Nanobody variants against tRNA-(Guanine-N1)-methyltransferase

Target, tRNA-(Guanine-N1)-methyltransferase or possibly one domain of it: MSWIDIGHIDEVPLRGARLLKTPMGCIAVFRTAEAEVFAASNSCPHKGGPLSEGIVHGQSVTCPLHNWVFDLNTGEAQGADDGRIETYPLRLEGARILIDASALARRSAA

Starting nanobody (VHH): EVQLVESGGGLVQPGRSLTLSCAASGFSISDKLPGWYRQAPGKQRELVAAIWAGATHYADSVKGRFTISRDNAKNSIYLQMNSLRPEDTALYYCAIFELREVPSPGDPYYEYWGQGTQVTVSS

A model of the two together, with the target as the first chain:
């Protein structure tokens, strides 16, 4: 398993996101707590809303277009919706954020 | 100044082999995301092979036939293309990416592309 260093955690705003452009698509990196990050596809399944612009609460994000809420651990919509977003494994080494290179390659945005 | 120079393209018969080379200058490829991409007429550019942090990835259409490699001492990447088919006909690009934060999906990010080398597979 190969890991790519994508930056320092302090570059991701607390309860916010940074947007990571990859050759395989656009990924949002969310900082849900001081030392807690999650990565997911930056496209809401409902009409493609940019999740990086959503509201981060706990370990969830609310899509800015239609208020769908997704669990960032599982990628599943919460409440009455049954939509799903792709998630990407991250690891912290100190303050550096690492992403799984194999997951990036397998999960192209098409 | 950054330059990527591809070579090794040409016209070949189906079933034959070609080796593409890409020499980089102006930066080191060892901490970047190099790959080979191709664009056939009327189609979108697609990833063919990547070699990122020692991991390799291949498009399904080329898996088992193409092999990406790199030589950090020569600052170069290579694509060995075996058992070539007419559908492999395309303009092949060497590309190298730096991952970076951007404010939105439409913002530019650092990517470097060669001029491309043509591969034509025809009887």

The site comprised target strand residues I4 to H8, R18 to K21, V29, I97 and I99, the loop from T22 to M24, E11 and V12, and a helix and tail between A101 and A109. Much of it was nonpolar, with charged side chains interspersed. Nothing was measured experimentally: all structures and binding effects were computational predictions.

Residues were numbered sequentially along each chain, without an antibody numbering scheme. All substitutions were in the binder, and each variant was built on and compared with the reference, the best design up to that point.

P103R, in CDR3, essentially left predicted binding as it was. Neither the starting design nor this variant could be placed reliably on the target, so there were no contacts to compare. The starting design remained the reference.

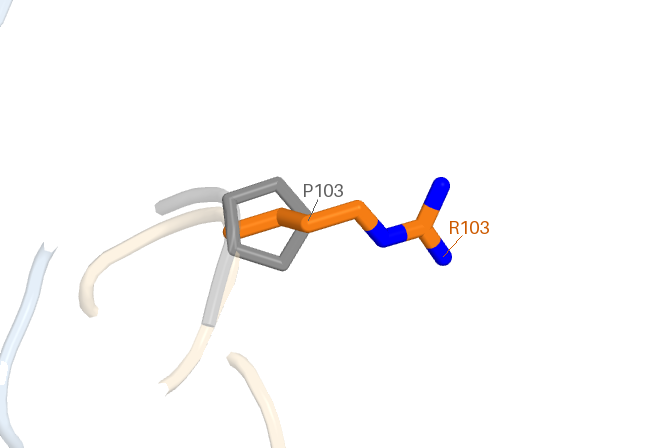
P103R is shown with the old side chain gray and the new one orange; target residues, blue in close-ups, are too distant to be drawn here. Each close-up shows one of several predicted models, with close polar atoms joined by dashes; only those that persist from model to model count as bonds in the text.

With W52Y/S104D/P108E in place, the target was predicted to be engaged less well than by the reference. The variant kept an aromatic ring at CDR2 position 52 and added acidic side chains to CDR3. It also lacked a dependable binding mode, leaving the loss unexplained, and was dropped.

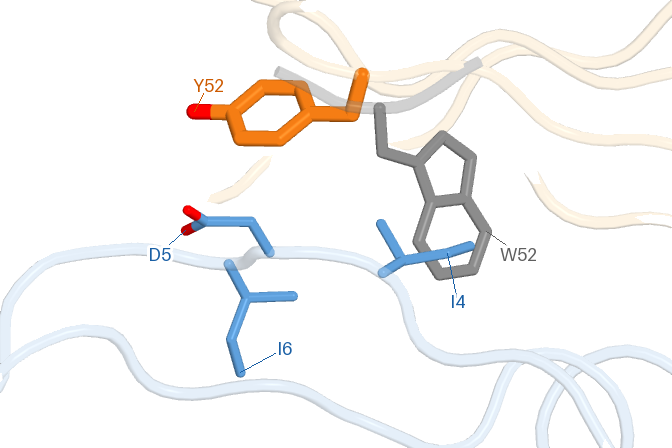
W52Y is shown near target I4, D5 and I6, with the old binder laid onto the new pose.

Once W52V was in the sequence, predicted affinity was higher. The binder now adopted a well-defined position, with V52 resting against L104 in the target helix and CDR3 running alongside the target strands. A compact aliphatic side chain probably fitted beside the helix where the broad indole could not. This variant became the reference.

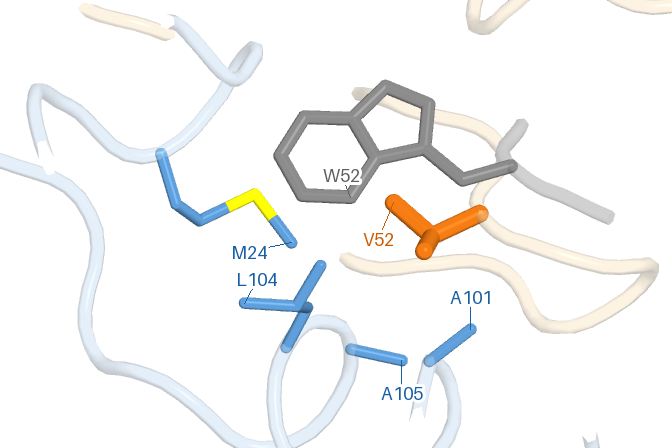
W52V is shown with target M24, A101, L104 and A105, with the old binder laid onto the new pose.

The next change, V52F/F97Q/E111W, made the modelled hold on the target far looser. In the reference, binder V52 met target L104, binder F97 lay against target K21, T22 and P23, and binder E111 formed a salt bridge with that same lysine. The variant had no reliable placement. Renewed bulk at 52, loss of the ring at 97 and loss of the charge at 111 could each have contributed, and none was kept.

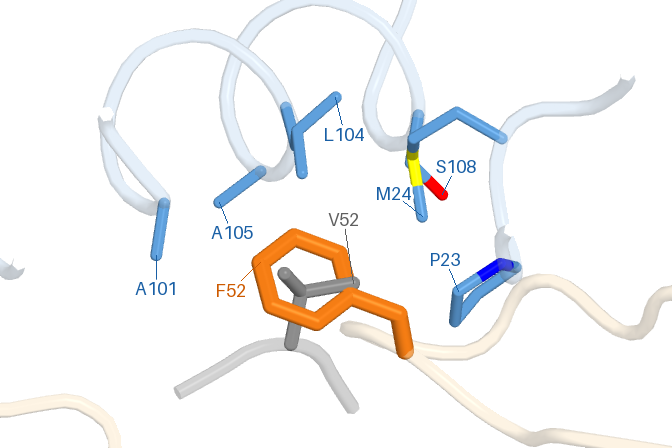
V52F is shown among target P23, M24, A101, L104, A105 and S108.

L99H sharply reduced predicted binding. The CDR3 leucine had sat among target I4, I6, L20, T22 and L104, a largely hydrophobic patch where the strands met the helix. With histidine, no credible complex emerged, plausibly because a polar ring is costly to bury in such surroundings. Leucine was retained.

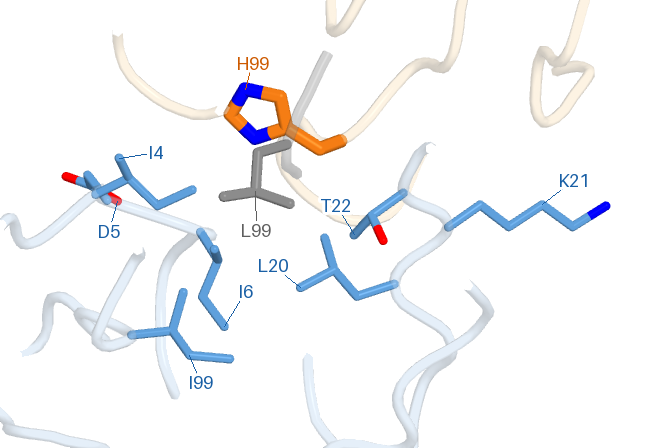
L99H is shown with target residues including I4, I6, L20 and T22.

Carrying F97I/R100F/E101N, the binder was expected to engage the target less well than the reference did. Binder F97 had covered target K21 to P23, while R100 only grazed target I6, L19 and L20. Binder E101 had made a main-chain hydrogen bond with target I6 and touched G7, but lay near the like charge of target E11. Asparagine removed the binder's charge there, yet the variant could not be positioned with confidence. It was set aside with the cause unresolved.

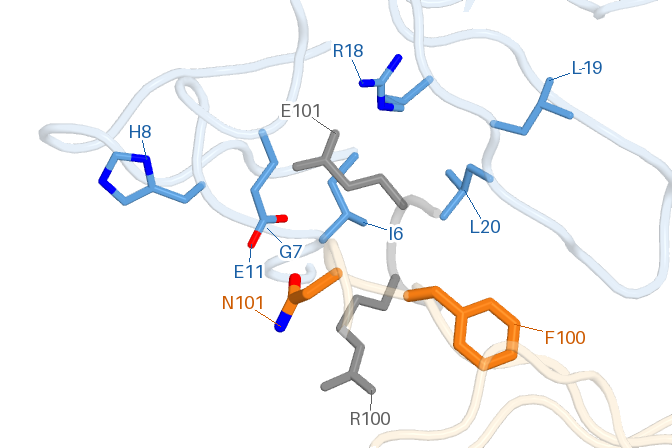
E101N and R100F are overlaid on the earlier pose, near target I6, G7, E11, R18 and L19.

After A50V/E101K/Y109W was introduced, computed affinity was lower. Binder A50 had touched target P23, and binder Y109 had leaned on target L19 and K21. Lysine at 101 might in principle have complemented target E11, but there was no trustworthy structure to show such a pairing. Nearby target R18 could have repelled it, or the larger residues at 50 and 109 could have crowded the interface. The reference stood.

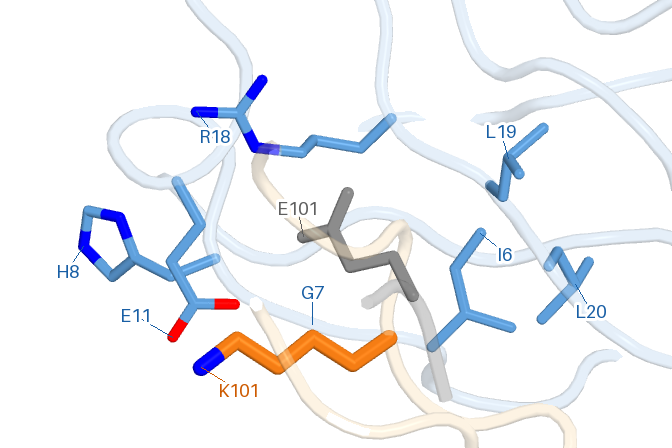
E101K is overlaid on the earlier pose, near target I6, H8, E11 and R18.

The effect of L99F was a much looser predicted grip. The leucine's contacts with target I4, I6, L20, T22 and L104 gave way to an undefined binding mode. Since phenylalanine is nonpolar, this result and L99H together suggested that the patch selected for size and shape as well as hydrophobicity. Leucine again stayed.

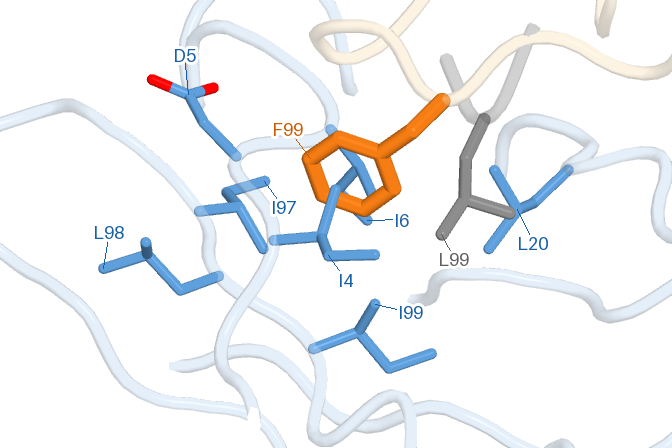
L99F is overlaid on the earlier pose, beside target I4, I6, L20, I97 and I99.

F97I/R100M/S104Y weakened predicted binding and was not carried forward. Binder R100 and S104 had been peripheral, the latter just brushing target R18, whereas binder F97 had rested on target K21 to P23. The variant had no dependable placement. Both variants containing F97I had lost ground, hinting that the ring mattered, although neither isolated it.

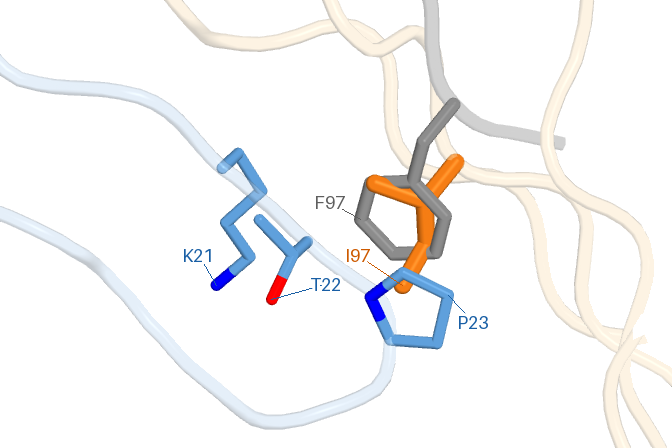
F97I is shown against target K21, T22 and P23.

With A53L/Y109L/E111D, modelled engagement fell below that of the reference, which was kept. Binder A53 had lain at the fringe of target S2, I4 and A101, while binder Y109 and E111 both met target K21. Leucine might have lacked room at 53, and the shorter aspartate might have reached the lysine poorly, but the complex was too uncertain to check either idea.

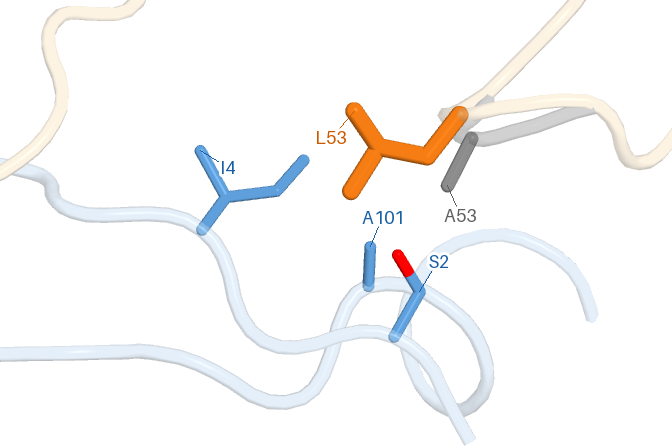
A53L is overlaid on the earlier pose, near target S2, I4 and A101.

Once V52I/F97Y/E101L was in the sequence, predicted affinity was far higher. Binder I52 reached target P23 and M24 as well as L104, and Y97 kept the phenylalanine's contacts. Binder L101 preserved the main-chain bond to target I6 and settled against target I6, R18 and V29, no longer placing a negative charge beside E11. Better nonpolar burial and relief of repulsion were plausible reasons, though this variant could not apportion the credit. It became the reference.

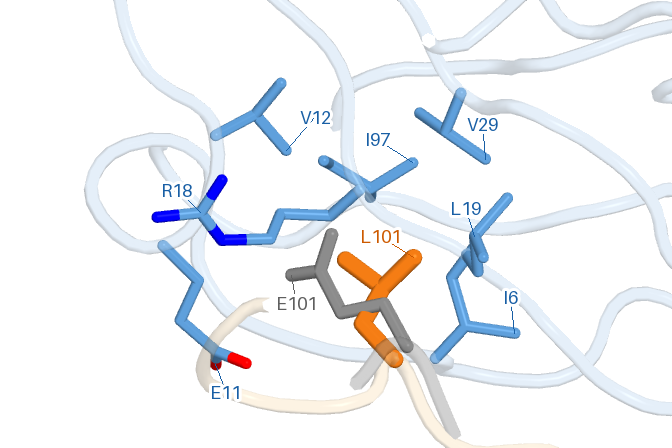
E101L is shown with target residues including I6, E11, R18 and V29.

L101V made the computed hold neither appreciably tighter nor looser. Valine kept the backbone bond to target I6 and contacted target E11, R18, L20 and V29. Elsewhere, binder P103 came against target R18, and binder R100 met target I6 while approaching the like charge of target R96. Position 101 appeared to accept either aliphatic residue, and the reference kept leucine.

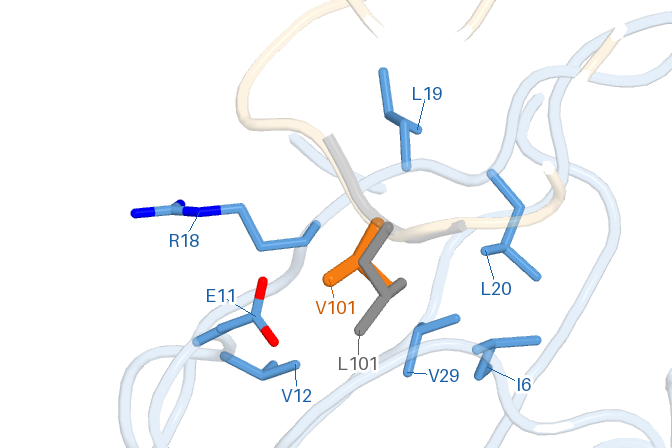
L101V is shown among target I6, E11, R18, L20 and V29.

Y109I greatly reduced predicted binding and was rejected. Isoleucine still touched target K21, as tyrosine had, and binder P103 and P105 gained contacts with target R18, L19 and K21. However, binder Y37 lost its hydrogen bond to the backbone of target P23, and binder L47 and A50 lost contact with that proline. The local contacts did not explain the drop; a shift of the binder away from the target loop may have.

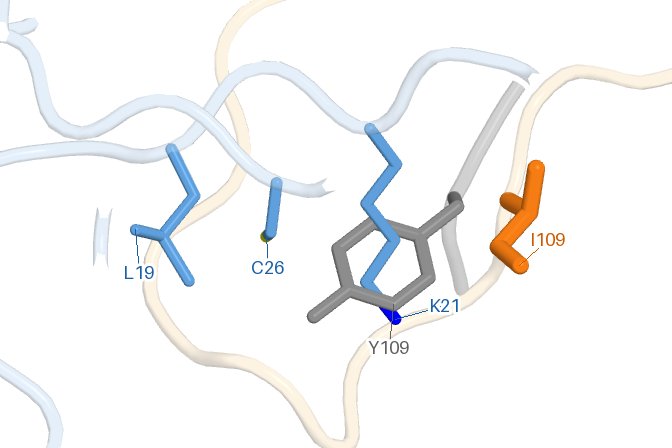
Y109I is shown beside target L19, K21 and C26.

With A55M in place, the target was engaged about as well as by the reference in the prediction. Both side chains at this CDR2 position touched target A105, while binder L47 lost contact with target P23. The longer methionine found no new partner, which may be why it offered no advantage. Alanine was kept.

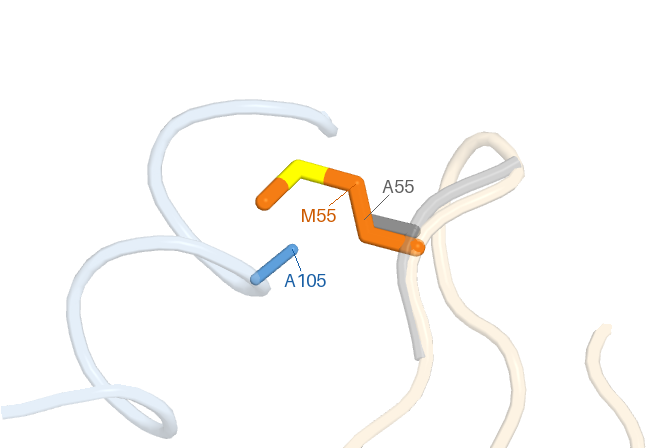
A55M is shown next to target A105.

Expected affinity was lower after Y97Q. Tyrosine had spanned target K21, T22 and P23, but glutamine reached only the proline, and the hydrogen bond from binder Y37 disappeared. A flat ring probably supported this stretch of the target better than a flexible polar side chain did. The reference was unchanged.

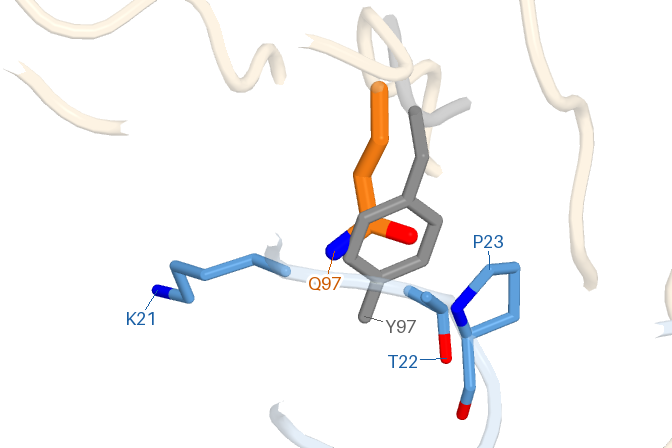
Y97Q is shown facing target K21, T22 and P23.

The combination Y97W/V102W/Y109F left the modelled hold far looser. Binder W97 kept the tyrosine's partners and W102 kept the main-chain bond to target L19, but F109 no longer had a steady contact with target K21. Binder L33, A50 and I52 all withdrew from target P23, although A53 gained contact with target I4. As with Y109I, a large loss accompanied a less enclosed proline. No single substitution could be blamed, and all were discarded.

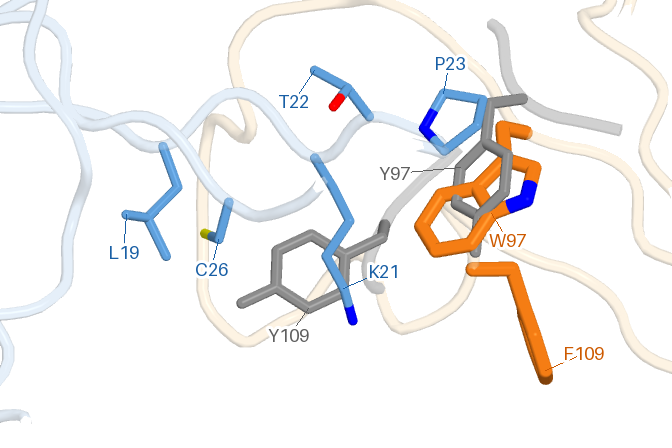
Y97W and Y109F are shown with target L19, K21, T22, P23 and C26.

H57F cut predicted binding substantially. The CDR2 histidine had hydrogen-bonded to the backbone of target A105 and touched S108. Phenylalanine contacted target M24 and S108 but could not form that bond. Target P23 also lost its hydrogen bond from binder Y37 and its contact with I52, while binder P105 gained contact with target L19. The smaller, polar ring may have helped seat CDR2, and histidine stayed.

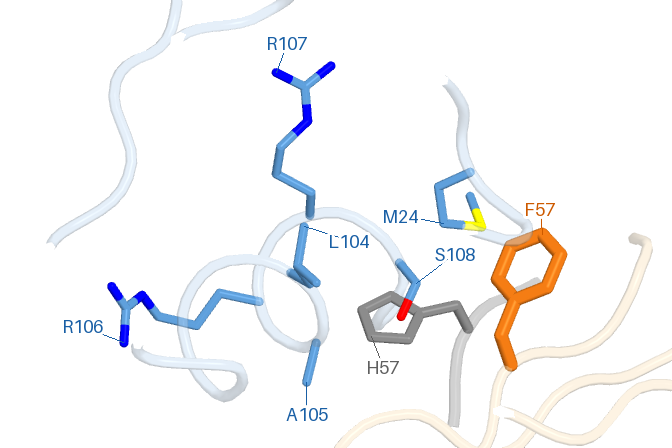
H57F is shown near target M24 and the stretch from L104 to S108.

With I52V/Y97F/R100V, predicted engagement roughly matched that of the reference, which was retained. Binder V52 gave up target M24 but held P23 and L104, F97 kept the tyrosine's contacts, and V100 remained as marginal as arginine. Binder A53, P103 and P105 gained contacts with target A105, R18 and L19, respectively. Because positions 52 and 97 reverted at little apparent cost, E101L seemed the likeliest source of the earlier large gain, although compensation by R100V was not excluded.

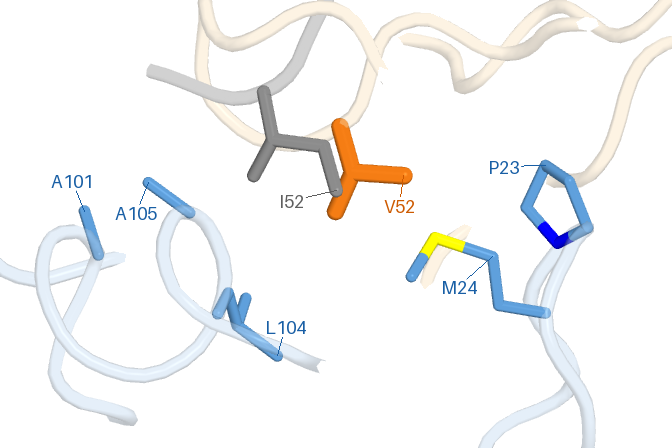
I52V is shown among target P23, M24, A101, L104 and A105.

Once Y97F/P103R/Y109R was introduced, computed affinity was higher, and this variant became the reference. Binder F97 still covered target K21 to P23. Binder R103 exchanged the proline's backbone hydrogen bond to target R18 for packing against that residue, despite their like charges, and R109 only skimmed target K21. Meanwhile, binder R100 met target I6, and P105 gained contact with target L19 and a backbone hydrogen bond to K21. The substituted residues' own contacts did not readily explain the gain, which may have reflected a resettling of CDR3.

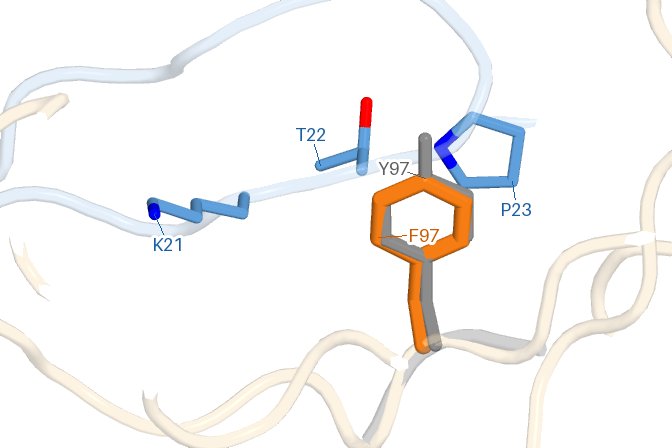
Y97F is shown alongside target K21, T22 and P23.

That variant was the best overall, with a confidently modelled interface and far better predicted binding than the start, from which it differed by W52I/E101L/P103R/Y109R.

Final sequence: EVQLVESGGGLVQPGRSLTLSCAASGFSISDKLPGWYRQAPGKQRELVAAIIAGATHYADSVKGRFTISRDNAKNSIYLQMNSLRPEDTALYYCAIFELRLVRSPGDPRYEYWGQGTQVTVSS

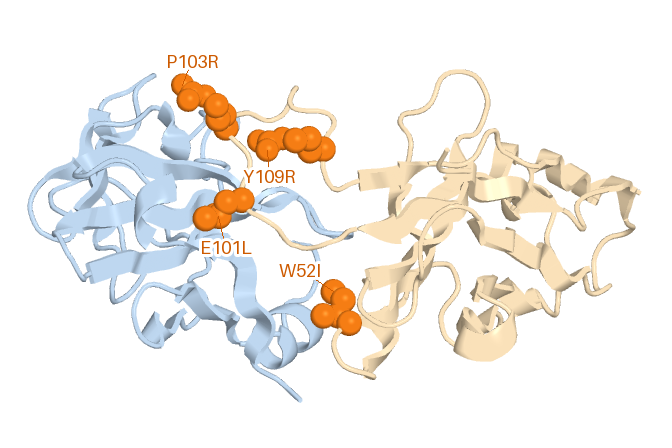
The whole final complex is shown with the target pale blue, the binder pale orange and the side chains that differ from the start as orange spheres.

Overall, the predictions favored a CDR3 that paired with the target strands, through backbone bonds from binder position 101 to target I6 and from 102 to target L19. They favored leucine at binder 99, against target I4, I6, L20 and L104, and leucine or valine over glutamate at binder 101. Target K21 was held by a salt bridge from binder E111 and by the backbones of P105 and D107, although none of these was tested alone.

They also favored enclosing target P23 and M24 with binder L33, Y37, L47, A50, valine or isoleucine at 52, histidine at 57, and phenylalanine or tyrosine at 97. Binder positions 55 and 100 appeared more tolerant, and arginines at 103 and 109 were favored only as part of a combination. The choices to avoid in the binder were tryptophan and probably other aromatics at 52, histidine or phenylalanine at 99, glutamine at 97, phenylalanine at 57, isoleucine at 109, and changes that broadly loosened the modelled enclosure of target P23.